Student: The target is the tail tube protein of Klausavirus: MTKATKRQFITTILGITGTWASSTGGTLNADVTRDYDGGAATPDLIGGAPTADDLELSRGFDPVRDLPLLAKLRKEVGRGRYTITKQPTDANFTKVGTPLTYANCVLMSVNDPESDANSSDIPLVTLKFATTGAV

The starting minibinder is: SSYEAAKDAEYRDYIWIFDIALSAPGMSFPTARKIFRKMKRNLRENGAPKKFRRMAIRVYRRWKKKNGVPNNDEDEKDDN

Predicted structure:
Amino acid sequence: MTKATKRQFITTILGITGTWASSTGGTLNADVTRDYDGGAATPDLIGGAPTADDLELSRGFDPVRDLPLLAKLRKEVGRGRYTITKQPTDANFTKVGTPLTYANCVLMSVNDPESDANSSDIPLVTLKFATTGAV
Amino acid sequence: SSYEAAKDAEYRDYIWIFDIALSAPGMSFPTARKIFRKMKRNLRENGAPKKFRRMAIRVYRRWKKKNGVPNNDEDEKDDN
Repeated sequence: MTKATKRQFITTILGITGTWASSTGGTLNADVTRDYDGGAATPDLIGGAPTADDLELSRGFDPVRDLPLLAKLRKEVGRGRYTITKQPTDANFTKVGTPLTYANCVLMSVNDPESDANSSDIPLVTLKFATTGAV
Repeated sequence: SSYEAAKDAEYRDYIWIFDIALSAPGMSFPTARKIFRKMKRNLRENGAPKKFRRMAIRVYRRWKKKNGVPNNDEDEKDDN
């Protein structure tokens, strides 16, 4: 029986203050083509070049920290280059093992936080990055 | 002051993040060099005191020593 199913991570972006509460993506994928040669019963498997899923990072909106950041990032969509790290930790946030470092990512989108006057939920800042995978 | 302490903490976070980024097991010298160059630019653009650039250089030198890379790179010079 598995006692724990998720690792704790500290996710950071070089040059941006603070940590990110949620991160998804970075999975390596390749298309595989099945090639039947001369009527063979089993195909050859031909793998394509690997690609990586886009990274999506989210954290709660802090107006003092985030309004100047968002103004800067909006100008950099499509051209800004960032390094993102995911460092596993124990429950006390002590580093465990080595990080995943996604170098030279391209900023794809900045999601402006939306307010809901009828909700007490904290709006989220969400950033998406294109990546070639962890180094 | 609390403002100065907050800025100091911010710059220390930049160094900590840089150190973590270099720790990835697949980190190559060309990639580490590119990250280091950007780290120096980030510190300068954010108005960080010179000591933080020196701290970044120290982190980079340590990484190069650990990885068998010579420490005579022009990027390491403290040019301010």

Tutor: All structures and binding effects here are computed predictions, not laboratory measurements.

Student: Would the binder replacement K38→Q help or hurt?

Tutor: It is predicted to help greatly. In helix 2, K38 hydrogen-bonds to the backbone of target R81; glutamine bonds to target T83 instead. Binder M27 and I35 gain contacts while helix 1 loses some, suggesting that the shorter, neutral side chain lets the binder settle differently. This becomes the working design.

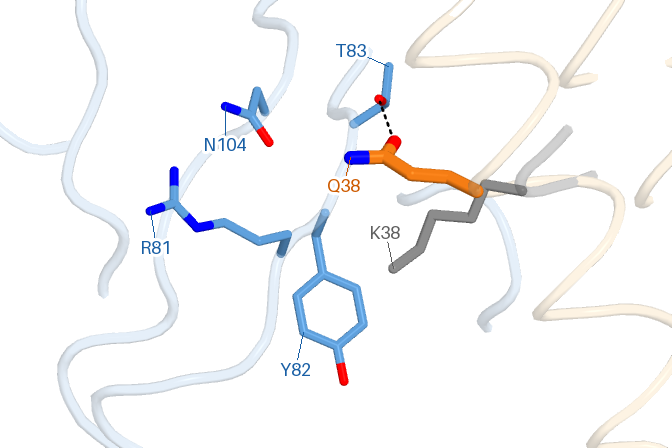
K38→Q near target R81 and T83, with the old side chain gray, the new one orange and target residues blue. Only one of the repeated predictions is pictured each time, with dashes for its possible hydrogen bonds; the text goes by what most predictions agree on, which may be fewer bonds.

Student: What's the effect of I17→L with A24→M?

Tutor: Strongly negative, as modelled. I17 in helix 1 rests against target T12 and L14, and loop residue A24 grazes target P99 and T101. The mutant cannot be placed reliably, so the cause is unclear.

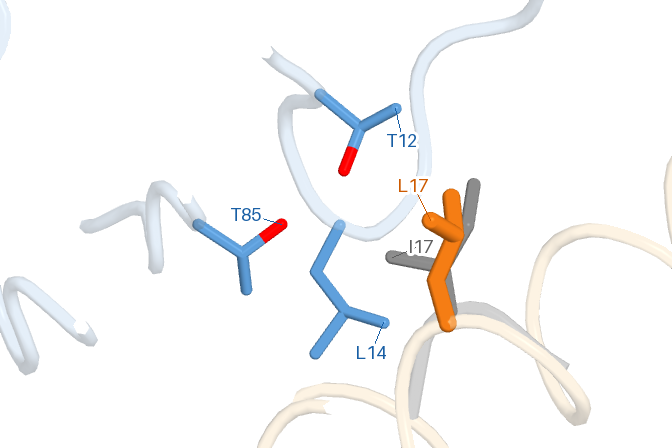
I17→L overlaid on the earlier pose, near target T12 and L14.

Student: Is binding gained or reduced with I17→L and A21→Y?

Tutor: Predicted binding is sharply reduced, again without a dependable pose. The backbone of A21, in helix 1, bonds to target T101, so tyrosine may lack room. But both mutants contain leucine 17, which could also be responsible.

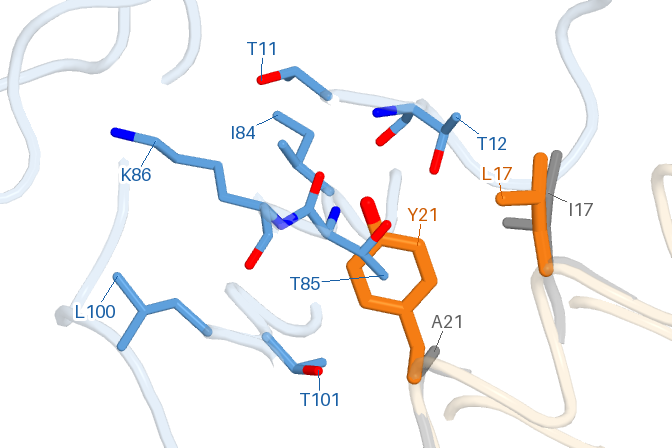
A21→Y and I17→L overlaid on the earlier pose, near target T12, T85 and T101.

Student: Would F18→M with M27→I help or hurt?

Tutor: Hurt badly, by prediction. Position 18 in helix 1 only brushes target L14 either way. In the loop, isoleucine 27 keeps target V135 but loses T101, and binder I35 loses target A103. Neither replacement can be singled out.

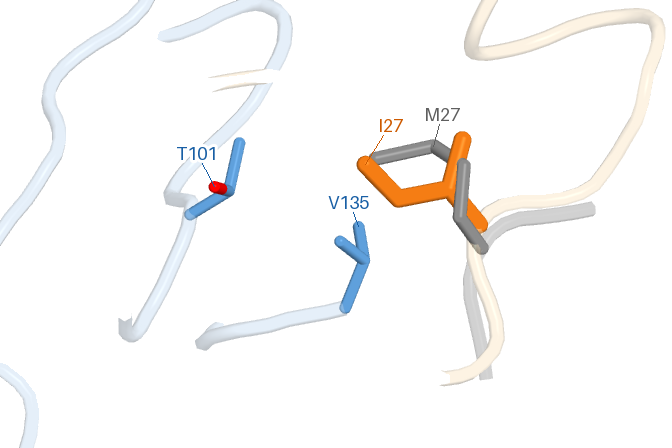
M27→I beside target T101 and V135.

Student: What's the effect of N42→I?

Tutor: Positive, as computed. In helix 2, isoleucine trades a hydrogen bond to the backbone of target L14 for packing against that residue, keeping target G15. Nonpolar contact seems to outweigh the lost bonds, including those from binder E10 and E45 to target T17 and K72. The replacement is kept.

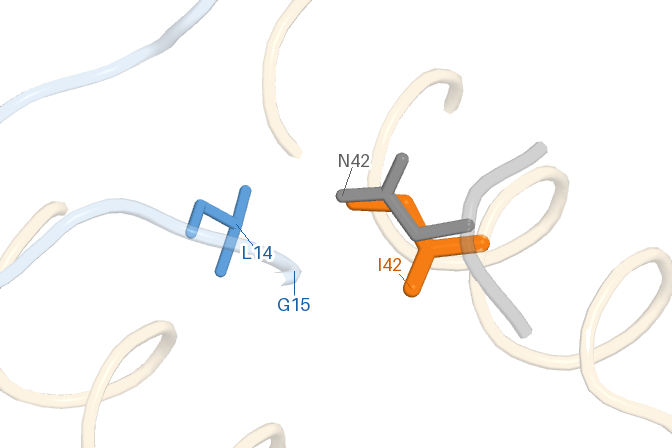
N42→I beside target L14 and G15.

Student: Is binding gained or reduced with I17→R and A21→T?

Tutor: Reduced, the predictions say. Arginine keeps target T12 but loses L14. Threonine adds a hydrogen bond to target T85, while binder I20 and A24 lose target T85 and P99, respectively. New polar contacts apparently fail to repay the lost packing.

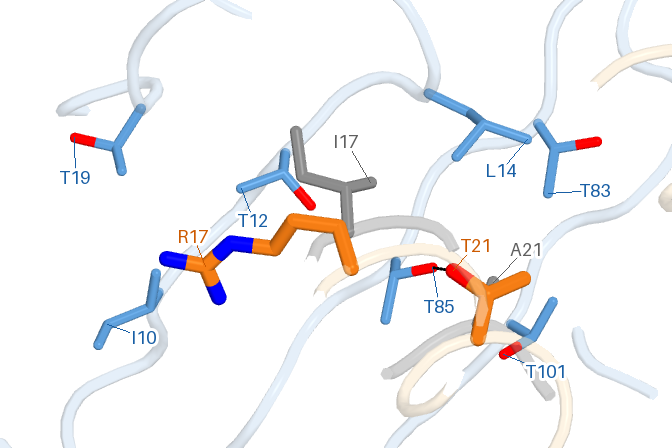
I17→R and A21→T near target T12, L14, T85 and T101.

Student: Would I20→Y with P25→I help or hurt?

Tutor: They are expected to hurt considerably. In helix 1, tyrosine 20 keeps target P99 but exchanges T85 for Q87 and K95. Isoleucine 25 loosens the loop's contact with target T98. Either added bulk or lost proline rigidity could matter.

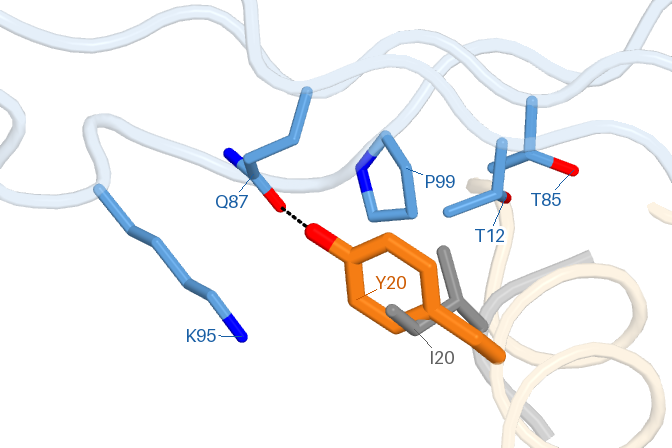
I20→Y among target T85, Q87, K95 and P99.

Student: What's the effect of A21→E?

Tutor: Strongly negative in the model. Glutamate keeps the backbone bond to target T101 and adds hydrogen bonds to target T12, L14 and T85, while binder I20 loses target P99. Burying a charge probably costs more than those bonds return.

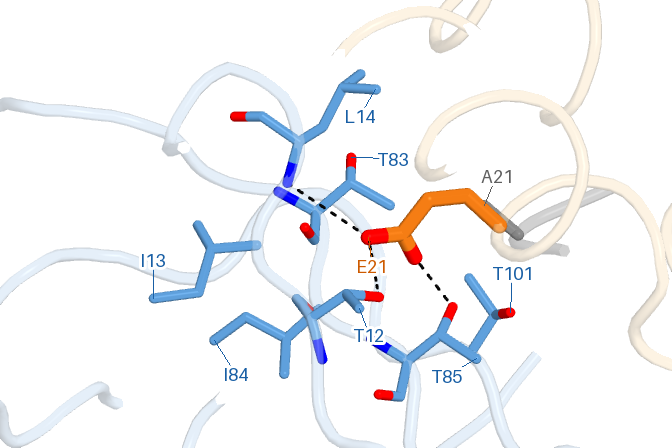
A21→E among target T12, L14, T85 and T101.

Student: Is binding gained or reduced with F18→R and T31→I?

Tutor: Greatly reduced, by prediction. F18 skims target L14, and T31 in helix 2 skims target A103 and V135. The mutant's placement is too uncertain for contacts to explain the drop.

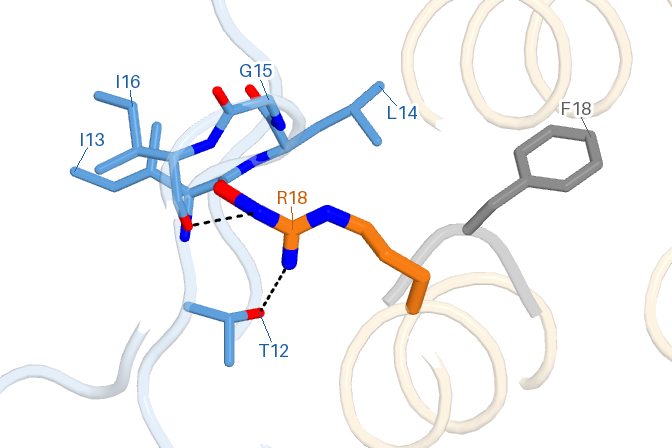
F18→R near target L14 and G15.

Student: Would I17→Q with K34→M help or hurt?

Tutor: Help, as modelled. Glutamine preserves contact with target T12 and L14 and adds hydrogen bonds to the backbone of target G15 and I16. In helix 2, K34 hardly reaches target N104, whereas methionine lies against both A103 and N104. Either gain could be responsible, and both replacements enter the working design.

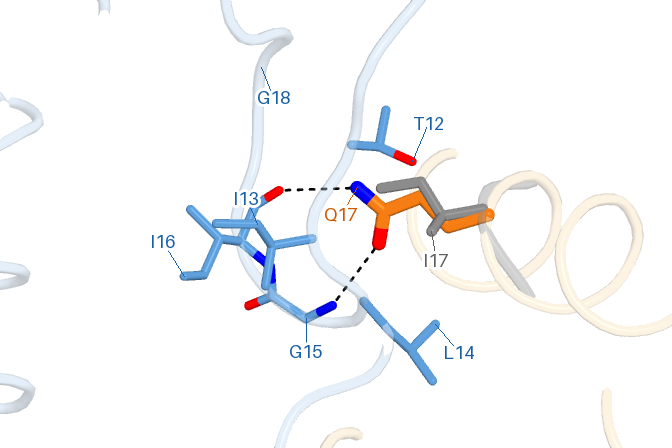
I17→Q beside target T12, L14, G15 and I16.

Student: What's the effect of M27→L?

Tutor: Neutral, by prediction. Leucine holds target V135 but loses T101, and binder A24 loses target P99. Those contacts seem dispensable, though the working design keeps methionine.

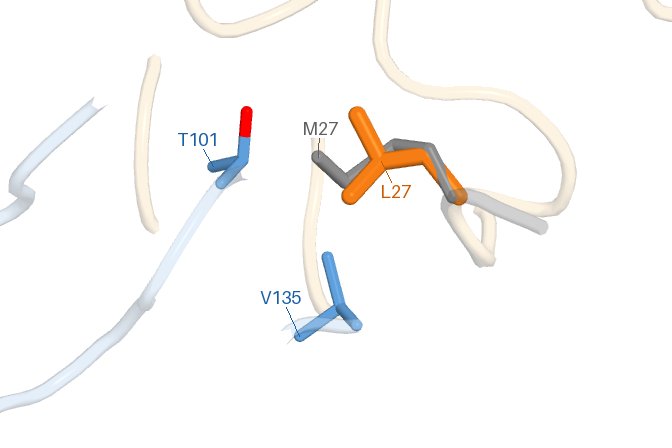
M27→L beside target T101 and V135.

Student: Is binding gained or reduced with M34→Y?

Tutor: Neither; predicted binding is about unchanged. Tyrosine gives up target A103 and adds a hydrogen bond to N104, apparently an even trade. M34 stays.

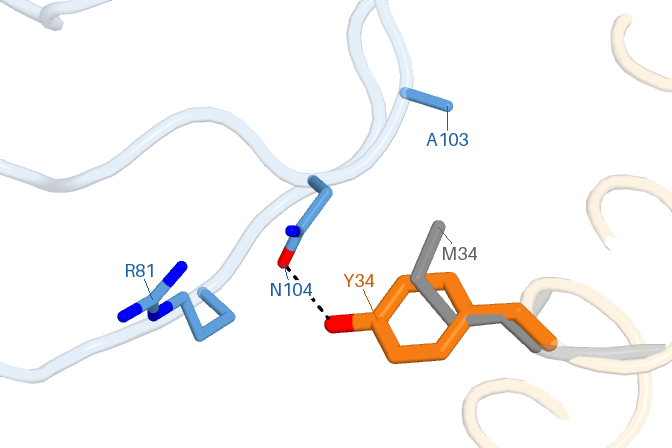
M34→Y beside target A103 and N104.

Student: Would F18→E help or hurt?

Tutor: Hurt severely, as computed. Both side chains scarcely meet target L14, but binder E10 and Y14 lose their packing against target T17. Phenylalanine may support the binder's own structure, which would fit the poor showing of every mutant replacing it.

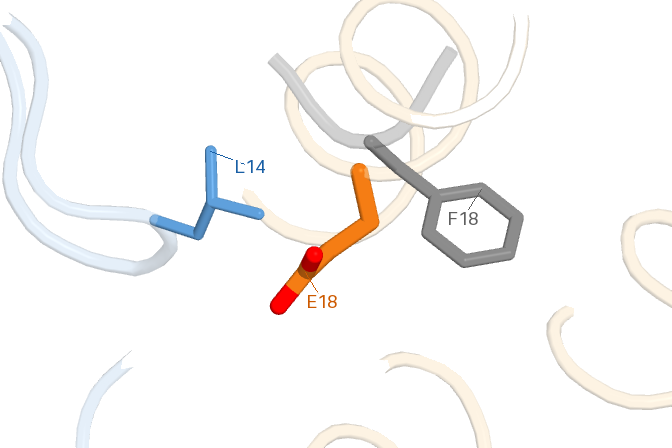
F18→E near target L14.

Student: What's the effect of P25→L?

Tutor: Neutral in the model, so P25 stays. Leucine contacts target T98 as proline does, suggesting that the ring is not essential.

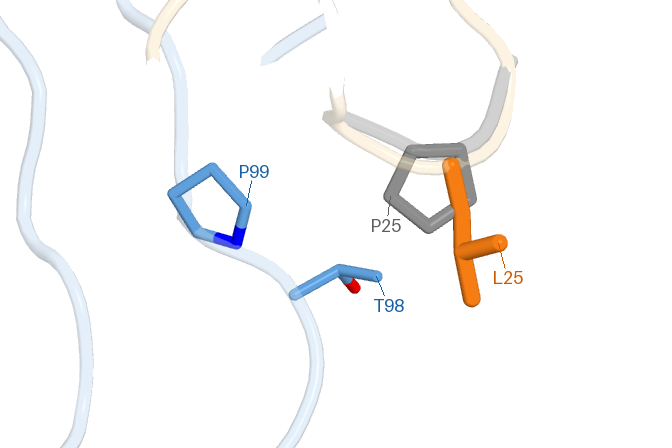
P25→L beside target T98 and P99.

Student: Is binding gained or reduced with T31→I and I35→L?

Tutor: Neither, by prediction. Isoleucine 31 firms up a marginal contact with target V135, while leucine 35 keeps target T83 but loses A103. With nearby contacts also shifting, gains and losses may cancel. Neither is kept.

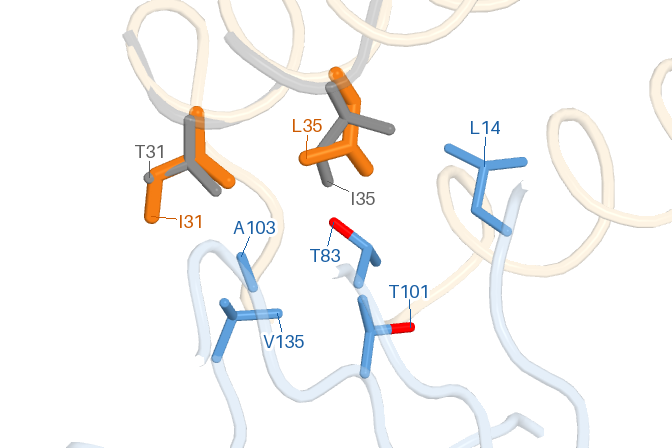
T31→I and I35→L near target T83, A103 and V135.

Student: Would A21→G with I42→E help or hurt?

Tutor: They are predicted to hurt. Glycine retains the backbone bond to target T101. Glutamate forms a salt bridge with target K72 but leaves L14, and binder Q17 loses target L14 and I16. Lost nonpolar contact or a more flexible helix could explain it.

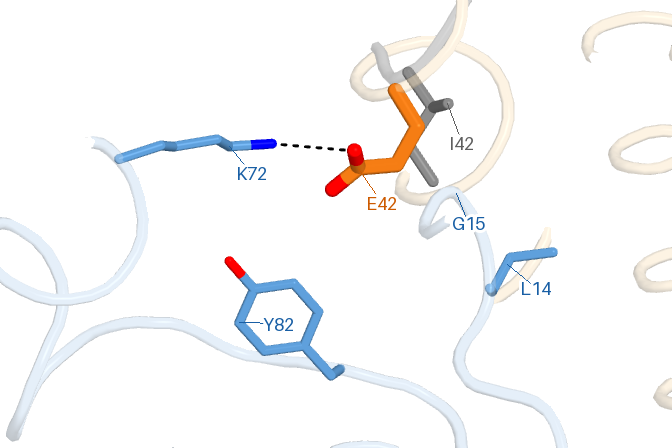
I42→E near target L14, G15 and K72.

Student: What's the effect of A21→Q with I35→S?

Tutor: Very negative, as modelled, with no trustworthy pose. Glutamine may crowd the close approach to target T101, and serine may forfeit isoleucine's contacts with target T83 and A103.

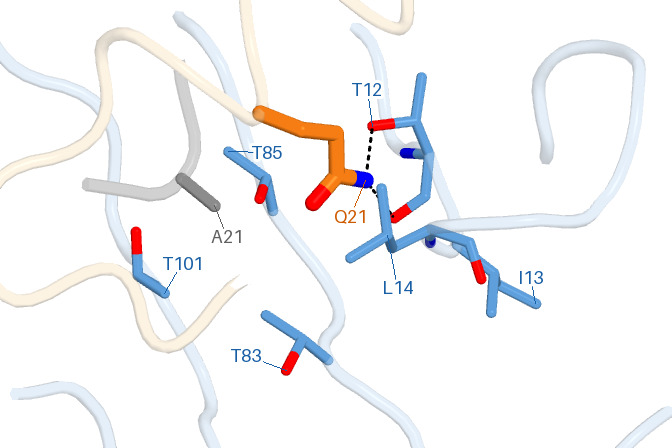
A21→Q near target T12, T85 and T101.

Student: Is binding gained or reduced with E10→R?

Tutor: Neither; computed binding holds steady. In helix 1, arginine makes less contact with target T17, while binder Y14 switches from packing against T17 to hydrogen-bonding with it. Charge seems unimportant here, and E10 stays.

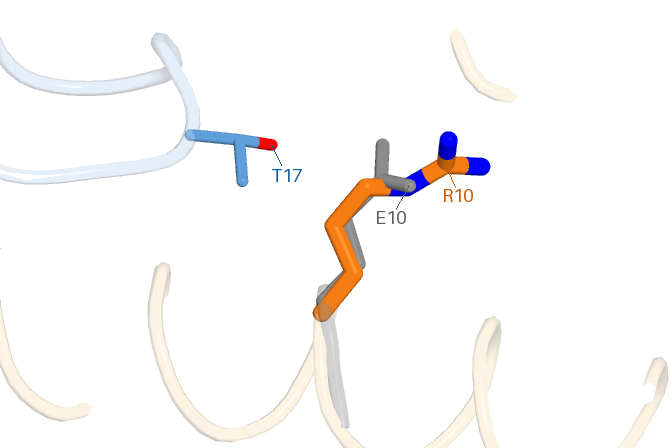
E10→R near target T17.

Student: Would I20→V help or hurt?

Tutor: Neither, really, in the predictions. Valine keeps target P99 and exchanges K95 for Q87, so a smaller branched side chain appears sufficient. I20 stays.

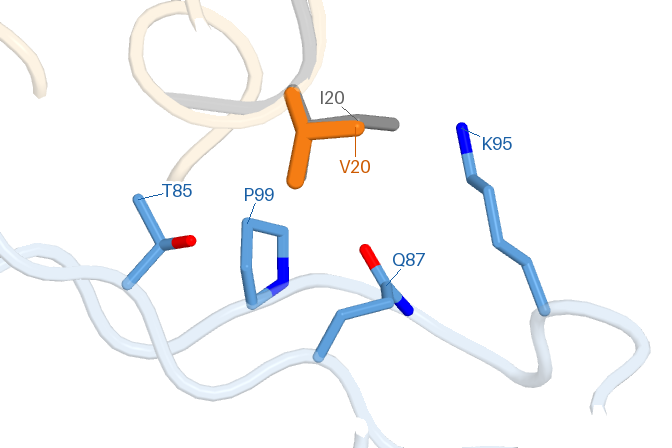
I20→V among target Q87, K95 and P99.

Student: Which design ranks best overall?

Tutor: The one carrying I17→Q, K34→M, K38→Q and N42→I, with a confidently modelled interface and far better predicted binding than the start: SSYEAAKDAEYRDYIWQFDIALSAPGMSFPTARMIFRQMKRILRENGAPKKFRRMAIRVYRRWKKKNGVPNNDEDEKDDN

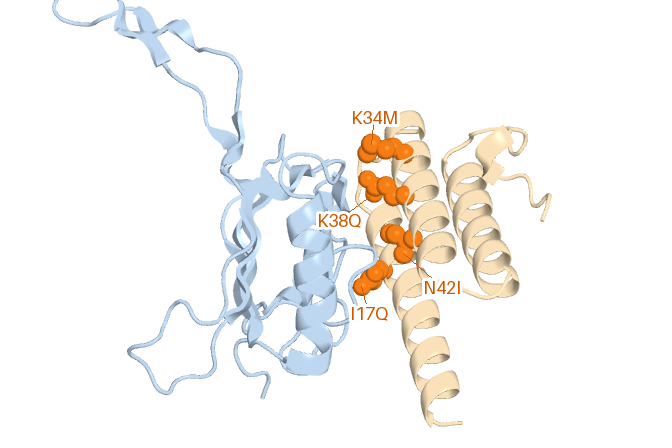
The final complex, with the target pale blue, the binder pale orange and side chains differing from the start as orange spheres.

Student: What does this target want from a binder?

Tutor: The predictions favor nonpolar contact supported by neutral hydrogen bonds. The clearest cases are binder Q38, bonding to target T83, and I42, covering target L14 and G15. Binder Q17 and M34 are favored as a pair: the amide joins Y14 in bonding to the target's loop backbone around G15, while methionine joins I35 against target A103.

They also favor alanine at binder position 21, close to target T101, and phenylalanine at 18, despite its slight contact. Moderately sized nonpolar side chains at 20, 25 and 27 suit target P99, T98 and V135, with some latitude.

Avoid charge or bulk at 21 and replacing F18. Arginine or leucine at 17, tyrosine at 20, serine at 35 and glutamate at 42 also look unfavorable, though each appears only alongside another replacement.